User: The target is tRNA-uridine aminocarboxypropyltransferase from Halobacteriovorax.

Target sequence: MSREYCPKCEKALGGCICKYATEVANDSFITILRHPSEIKNIKGTAGILKLSLQRIRLIDSEIFEKDDVLLKDFENILIYPSESSCELTQMNFSKNKSYNFIFIDGTWKKAFKIFQLNSFLSEIPCIHLELERVSSYSKIRKQREGGFSTLEAVTEVLSFVDNTPLENLENNFKSFINDLSKFTDS

Starting minibinder: NEIIMALMERLSSLFKDYPYEERLEEYYIAKLDKKLKAASEEDYEKVLKEVEEEVKEYLRRREEAQ

Computed backbone of the complex, before any changes:
């Protein structure tokens, strides 16, 4: 069992995720607010996104500064099922606008806490992903293998809004899930 | 509200064997929260059961699709 960590992905060396990363030229900016307890989670998918997307920020905290999360001159949009959220496919997106899509990475209780502790998140437009429509629009054909993680939520938004080419990342994600099942079989 | 949180915890227990379903769990928890806030306390158990059945049915379809 390794007690040392990869300096790039911050996972234990035996669980290094760097091999699952692949370059993705995304037009819309992605901001991930990750609960600190998720940093070393071997099942977490935000690290693969951080290593892969060209336009991404991954910020680890429970309390965030508004100016660290919201990007000036961007349409800042929270992806979270809030009381005021609208469903993704009901929204119109313009190619003439720059978007910063903000995600909260953590269990539902951790994400709920982050949303409540950071009141500025309730003051920006909010979109949620509906289960049935997400499954219909997802390029991940083997949903039953990967489930619906932060990586899948981000790729759904990028695919819907920008038609971002995600095939290589999705293939690497399938490899990640398959490799995790091998580690959990012992 | 402690009562509503407890009901959300009960719904959450359906996901204990589905570790990659964070966004799915979050979605259904938010759905339950909205429905409970719109309901009278006397209807809370009924609302929880309705959402639990939605979750169970979705997860069953996922398993059968393999």
């Amino acid at each position: 069992m390794s007690r040392e960590y990869c300096p790039k992905c911050e996972k234990a060396l035996g669980g290094c995720i760097c091999k699952y990363a692949t370059e993705v030229a995304n037009d819309s900016f992605i901001t991930i607010l990750r609960h600190p307890s998720e940093i070393k989670n071997i099942k977490g998918t935000a690290g693969i996104l951080k290593l892969s997307l060209q336009r991404i920020r991954l910020i680890d905290s429970e309390i965030f500064e508004k100016d660290d999360v919201l990007l000036k001159d961007f349409e800042n949009i929270l992806i979270y099922p809030s009381e005021s959220s609208c469903e993704l496919t009901q929204m119109n997106f313009s190619k003439n606008k720059s978007y910063n899509f903000i995600f909260i990475d953590g269990t539902w209780k951790k994400a709920f806490k982050i949303f409540q502790l950071n009141s500025f998140l309730s003051e920006i437009p909010c979109i949620h992903l509906e289960l049935e429509r997400v499954s219909s629009y997802s390029k991940i054909r083997k949903q039953r293998e990967g489930g619906f993680s932060t990586l899948e939520a981000v790729t759904e938004v990028l695919s819907f809004v920008d038609n971002t080419p995600l095939e290589n990342l999705e293939n690497n994600f399938k490899s990640f899930i398959n490799d995790l099942s091998k580690f959990t079989d012992s | 509200n402690e009562i509503i949180m407890a009901l959300m915890e009960r719904l959450s227990s359906l996901f204990k064997d589905y570790p990659y379903e964070e966004r799915l769990e979050e979605y259904y928890i938010a759905k339950l929260d909205k429905k409970l806030k719109a309901a009278s306390e006397e209807d809370y158990e009924k609302v929880l059961k309705e959402v639990e059945e939605e979750v169970k049915e979705y997860l069953r379809r996922r398993e059968e699709a393999q």

Expert: All structures and binding outcomes here are computed predictions, and none has been measured.

User: How does the binder mutant with Glu21Arg and Glu26Asp stack up against the starting baseline?

Expert: Behind it in predicted binding. The binder's loop residue Glu21 lies against target Gly147 and hydrogen-bonds to the Phe148 backbone, while Glu26, in helix 2, rests on target Tyr80 and Pro81. The mutant has no reliable pose, so charge reversal or shortening could be responsible.

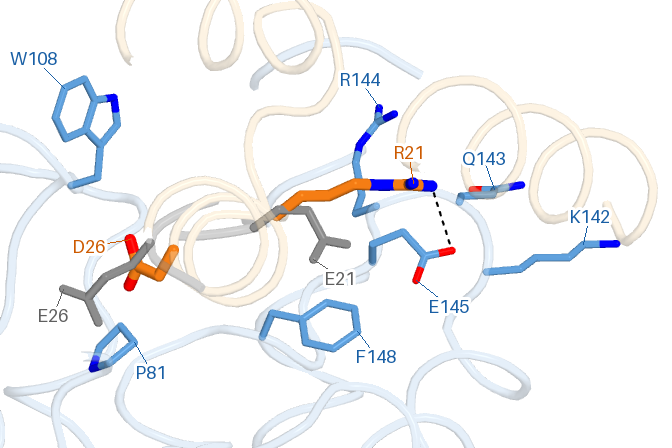
Glu21Arg and Glu26Asp near target Pro81, Trp108 and Phe148, with old side chains gray, new ones orange and target residues blue. The close-ups each come from a single predicted structure, whose polar contacts are dashed; only those that persist from model to model count as bonds in the text.

User: Does Ala38Ser improve or worsen binding?

Expert: Neither; the prediction is about neutral. Neither side chain at this helix 2 position keeps contact with the target, and the baseline stays.

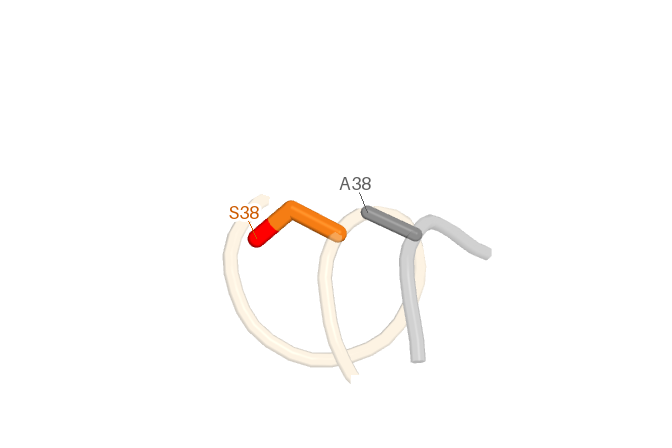
Ala38Ser, with no target residue close enough to draw.

User: Do Lys34Glu and Tyr58Phe leave binding intact?

Expert: No, they impair predicted binding. Lys34 grazes target Glu83, and Tyr58, in helix 3, leans on target Leu131. Acid repulsion or the missing hydroxyl might matter, but the mutant's placement is too uncertain to tell.

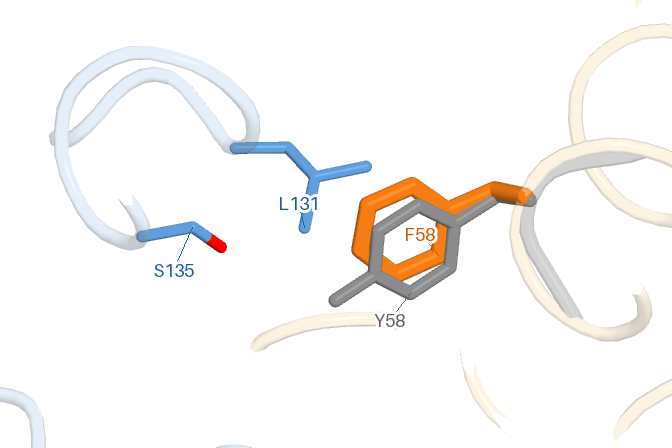
Tyr58Phe, overlaid on the baseline pose, near target Leu131 and Ser135.

User: Would Tyr58Ile be a step backward?

Expert: No, a large predicted step forward, and the new baseline. Position 58 moves from target Leu131 to Glu132, which also gains a salt bridge with binder Lys31. Binder Arg23 trades its hydrogen bond to the target's Ile104 backbone for one to Thr150. A compact hydrophobic side chain may let the helices settle better than a ring does.

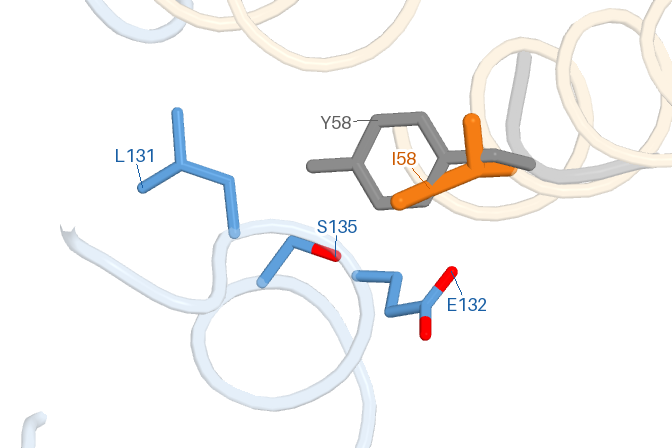
Tyr58Ile beside target Leu131, Glu132 and Ser135.

User: Is Ile58Glu a downgrade?

Expert: Yes, a large predicted downgrade, with no dependable pose. It replaces a hydrophobic side chain touching target Glu132 with another acid, which probably repels it.

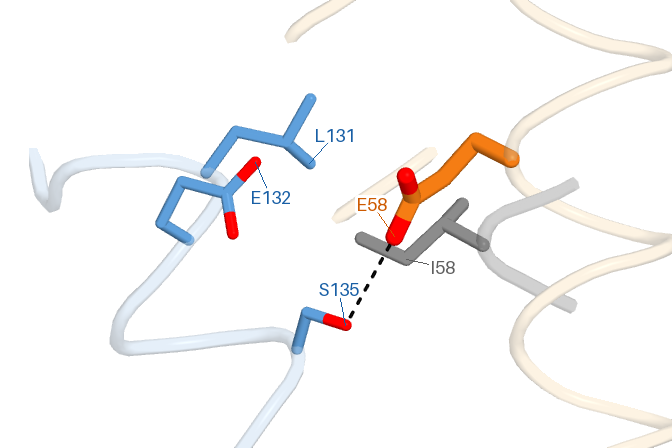
Ile58Glu near target Leu131, Glu132 and Ser135.

User: How do Lys31Leu and Ile58Ala together compare with the baseline?

Expert: Far behind it, by prediction, and without a convincing pose. Both original residues engage target Glu132. Leucine cannot form the salt bridge and alanine offers less packing surface, though their effects cannot be separated.

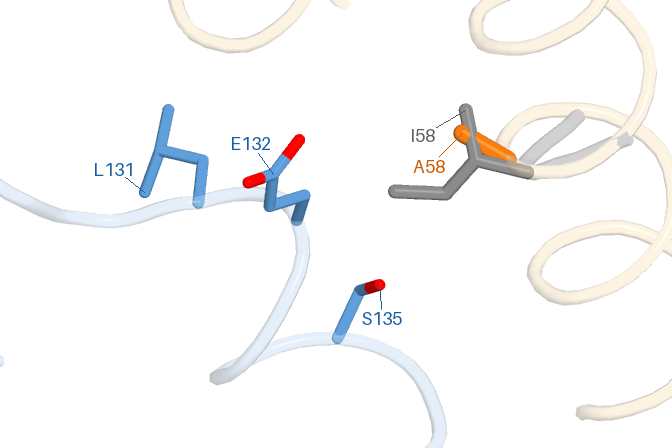
Ile58Ala, overlaid on the baseline pose, near target Leu131 and Glu132.

User: Do Glu21Tyr, Arg23Gln, Tyr27Trp and Arg61Lys improve or worsen binding?

Expert: They are predicted to worsen it greatly. Tyr21 loses the hydrogen bond to target Phe148, and Gln23 loses those to target Gly106 and Thr150. Trp27 gives up tyrosine's bond to target Glu130 and shifts from Leu131 toward Pro81 and His128. Position 61 stays off the interface, so the lost hydrogen bonds are plausible causes.

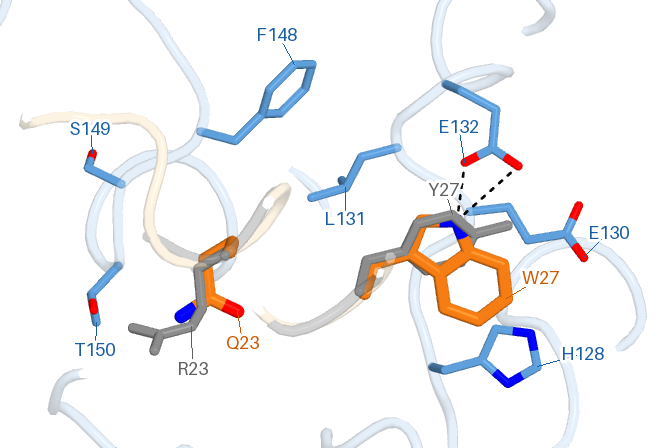
Arg23Gln and Tyr27Trp near target Glu130, Leu131, Phe148 and Thr150.

User: Does Leu24Glu leave binding intact?

Expert: No, predicted binding falls sharply, and no pose is trustworthy. Leu24, in helix 2, meets target Leu131, a hydrophobic contact that probably tolerates a charge poorly.

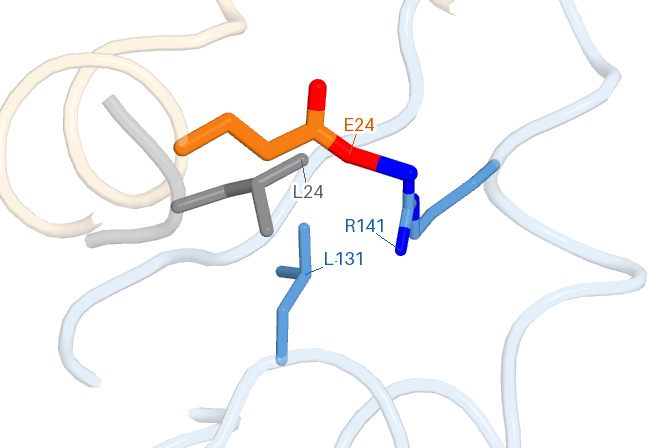
Leu24Glu near target Leu131 and Arg141.

User: Would Glu9Lys with Lys31Arg be a step backward?

Expert: Yes, a big one in predicted binding. Glu9, in helix 1, forms a salt bridge with target Lys109, and Lys31 forms one with target Glu132. Arginine keeps its position positive, so reversing the charge at 9 is the likelier cause, though there is no reliable pose to check.

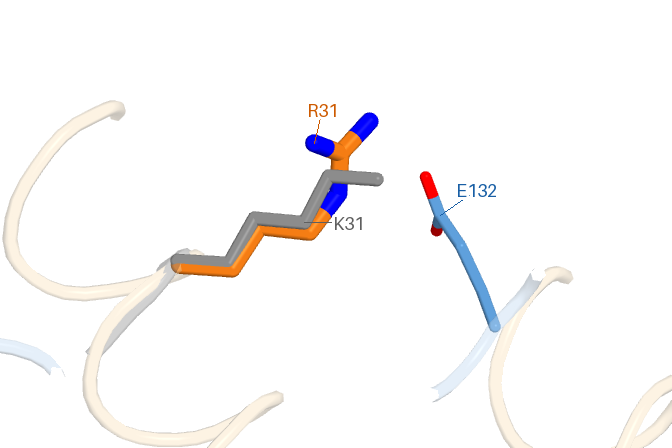
Lys31Arg, overlaid on the baseline pose, beside target Glu132.

User: Should Glu21Val be considered a downgrade?

Expert: No, a predicted upgrade that becomes the baseline. Valine only brushes target Gly147 and Phe148, giving up glutamate's hydrogen bond. However, binder Arg23 gains a salt bridge with target Asp105 and a bond to the Ile104 backbone, while binder Glu22 moves away from the target's acidic Glu38 and Asp105. The benefit may come from repositioning these neighbors.

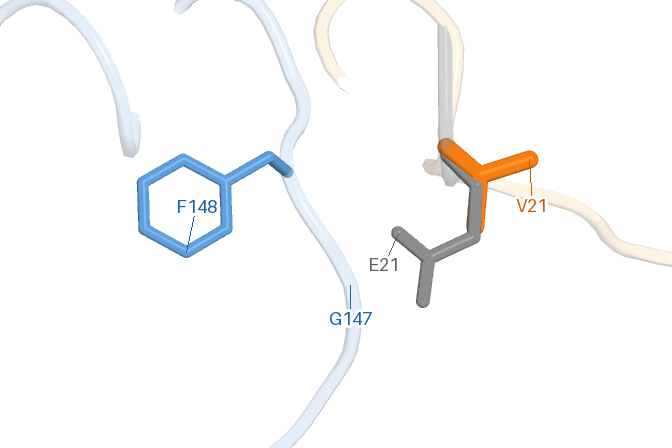
Glu21Val beside target Gly147 and Phe148.

User: How does the mutant with Pro19Met, Arg23Thr, Glu26Asp and Ala30Asn stack up?

Expert: Far behind in the prediction, with no settled pose. Threonine is probably too short for Arg23's network with target Ile104, Asp105, Gly106 and Thr150. The other changes could also disturb contacts, at target Lys43, Tyr80 and Pro81.

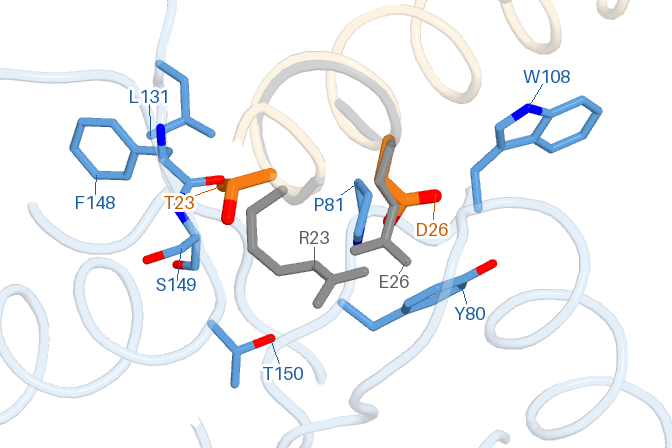
Arg23Thr and Glu26Asp, overlaid on the baseline pose, near target Tyr80, Pro81 and Thr150.

User: Do Val21Tyr, Tyr27Leu, Lys46Asp and Ile58Glu help or hurt?

Expert: They hurt predicted binding badly. Tyr21 gains a hydrogen bond to the target's Gly146 backbone, and position 46 makes no steady contact. But Leu27 cannot keep tyrosine's bond to target Glu132, Glu58 puts a like charge beside that acid, and binder Lys31 loses its salt bridge there. This fits the earlier Ile58Glu result.

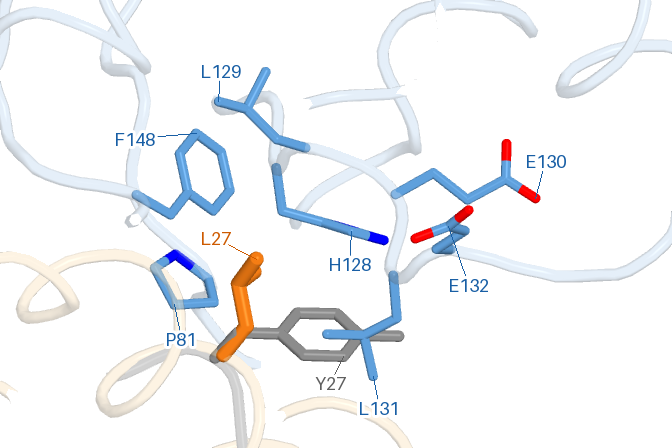
Tyr27Leu among target Pro81, Leu129, Leu131 and Phe148.

User: Do Leu7Lys, Val21Asp, Glu22His and Tyr27Trp leave binding intact?

Expert: No, they severely impair it in the prediction. Leu7 is off the interface, Val21 and Glu22 adjoin target Phe148, and Tyr27 covers target Glu130 through Glu132. Tryptophan may fit poorly there, but with four changes and no credible pose, the cause is unresolved.

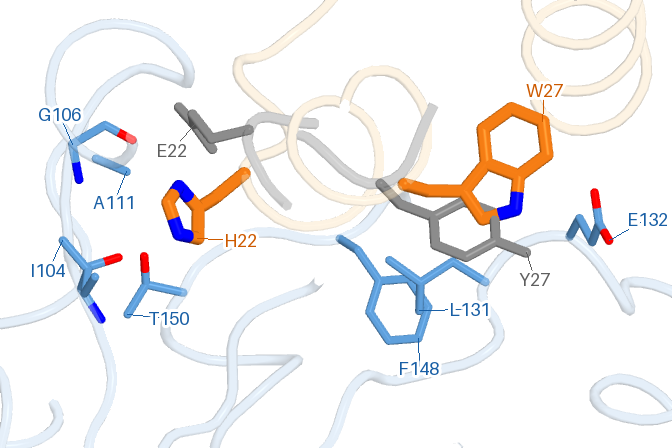
Glu22His and Tyr27Trp, overlaid on the baseline pose, near target Gly106, Leu131 and Glu132.

User: Would Arg23Tyr with Glu26Leu be a step backward?

Expert: No, a predicted step forward, and both join the baseline. Tyr23 gives up arginine's polar network to nestle among target Pro81, Leu129, Leu131, Phe148 and Ala153, adding a hydrogen bond to the Leu129 backbone. Leu26 keeps target Tyr80 and Pro81 and adds Trp108. Both seem suited to this largely hydrophobic surface.

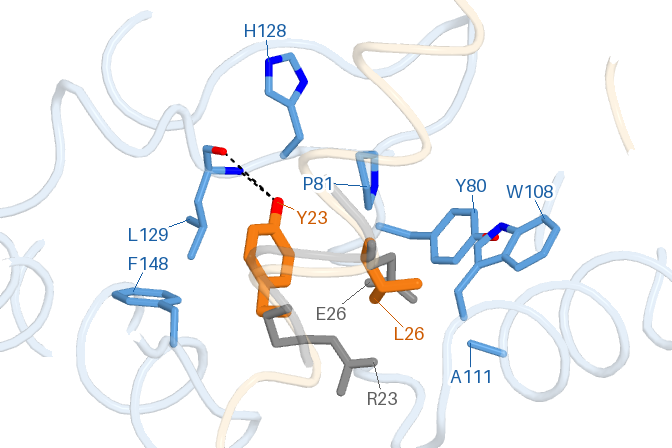
Arg23Tyr and Glu26Leu near target Tyr80, Pro81, Trp108, Leu129 and Phe148.

User: Is Leu59Ala a downgrade?

Expert: Yes, a large predicted one. Leu59 only skims target Gly146, yet with alanine the pose shifts, and binder Pro19, Tyr20 and Glu22 lose contacts with target Lys43, Thr45 and Thr150, respectively. Leucine may brace the binder's own fold from helix 3.

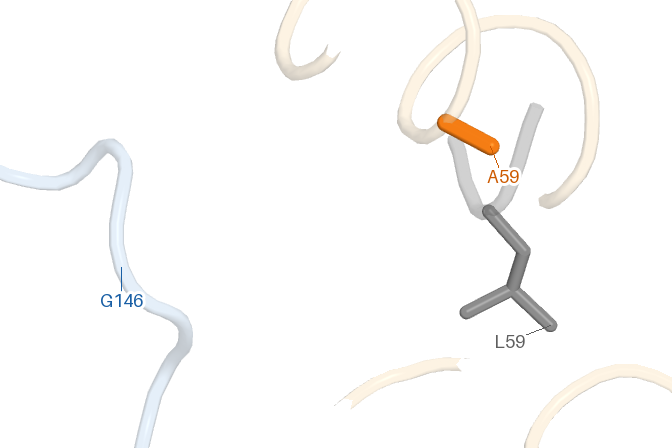
Leu59Ala near target Gly146.

User: How does Tyr23Arg compare with the baseline?

Expert: Far behind it in predicted binding. Arginine keeps the backbone bond to target Phe148, but loses Pro81, Leu131 and the Leu129 hydrogen bond without recovering its earlier polar network. This isolates tyrosine's value, at least alongside binder Leu26.

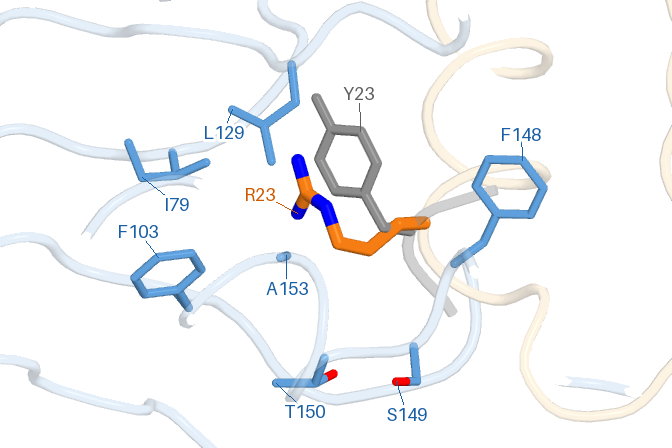
Tyr23Arg near target Leu129, Phe148, Ser149 and Ala153.

User: Do Glu22His, Ile29Ala, Glu63Arg and Ala65Lys improve or worsen binding?

Expert: They improve predicted binding, and all are carried forward. Glu22 sits near the target's acidic Glu38 and Asp105, whereas histidine hydrogen-bonds to Glu38 and contacts Gly106 and Thr107. Ala29 still touches target Trp108, Lys65 reaches target Glu145, and Arg63 has no steady contact. Binder Lys31 also regains its bridge to target Glu132. Relieving acid repulsion plausibly helps, but no single change can be credited.

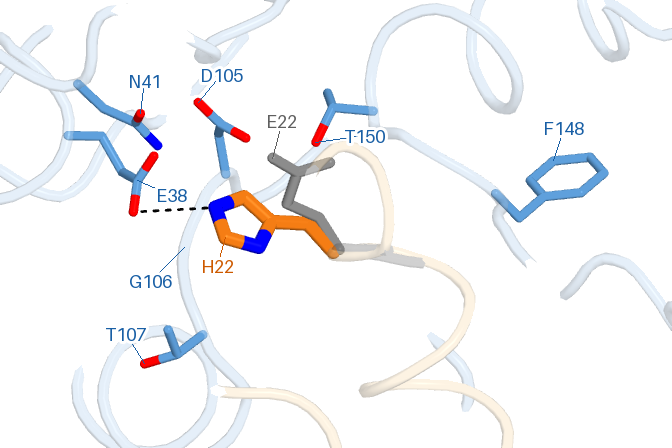
Glu22His near target Glu38, Asp105, Gly106 and Thr107.

User: Does Tyr27Leu leave binding intact?

Expert: No, it weakens predicted binding. Leucine touches target Phe148 instead of Glu130 and Leu131, and loses the hydrogen bond to Glu130. Tyrosine's reach and hydroxyl both seem useful, so it stays.

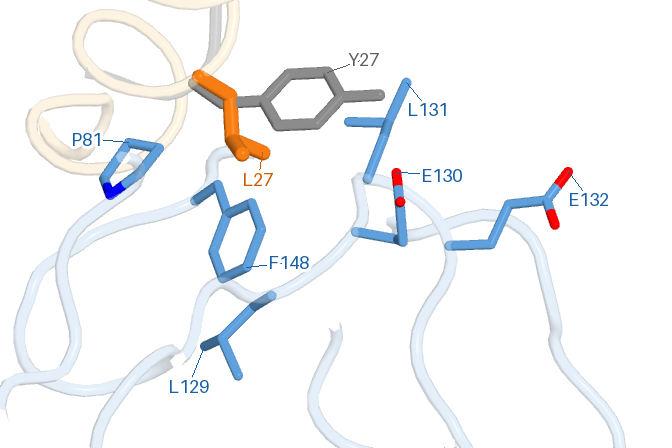
Tyr27Leu near target Glu130, Leu131 and Phe148.

User: Which design is best overall?

Expert: The one carrying Glu21Val, Glu22His, Arg23Tyr, Glu26Leu, Ile29Ala, Tyr58Ile, Glu63Arg and Ala65Lys. It has a confidently modelled interface and is predicted to bind far better than the start.

Its sequence: NEIIMALMERLSSLFKDYPYVHYLELYYAAKLDKKLKAASEEDYEKVLKEVEEEVKEILRRRREKQ

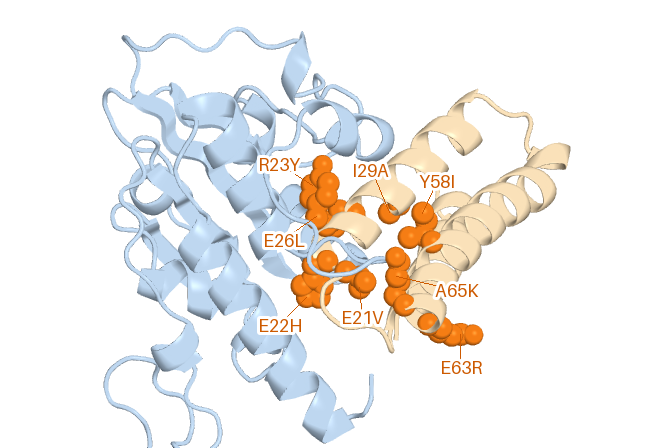
The whole final complex, with the target pale blue, the binder pale orange and changed side chains as orange spheres.

User: What does this target want from a binder?

Expert: The predictions favor an interface centered on binder helix 2 and the preceding loop, with Tyr20, Tyr23 and Leu24 making backbone hydrogen bonds to target Phe148. They favor tyrosine at 23 for the hydrophobic pocket around target Leu129, and at 27 for target Glu130 and Leu131. Valine suits position 21, isoleucine 58, and leucine 24 and 59.

Binder Met5, Met8, Leu26 and Ala29 cover target Trp108. Binder Glu9, Lys31 and Lys37 complement target Lys109, Glu132 and Glu83, respectively, and His22 pairs with target Glu38, although none of these is tested alone.

The predictions argue against acids at binder positions 24 and 58, alanine at 59, leucine at 27, and arginine at 23 alongside Leu26.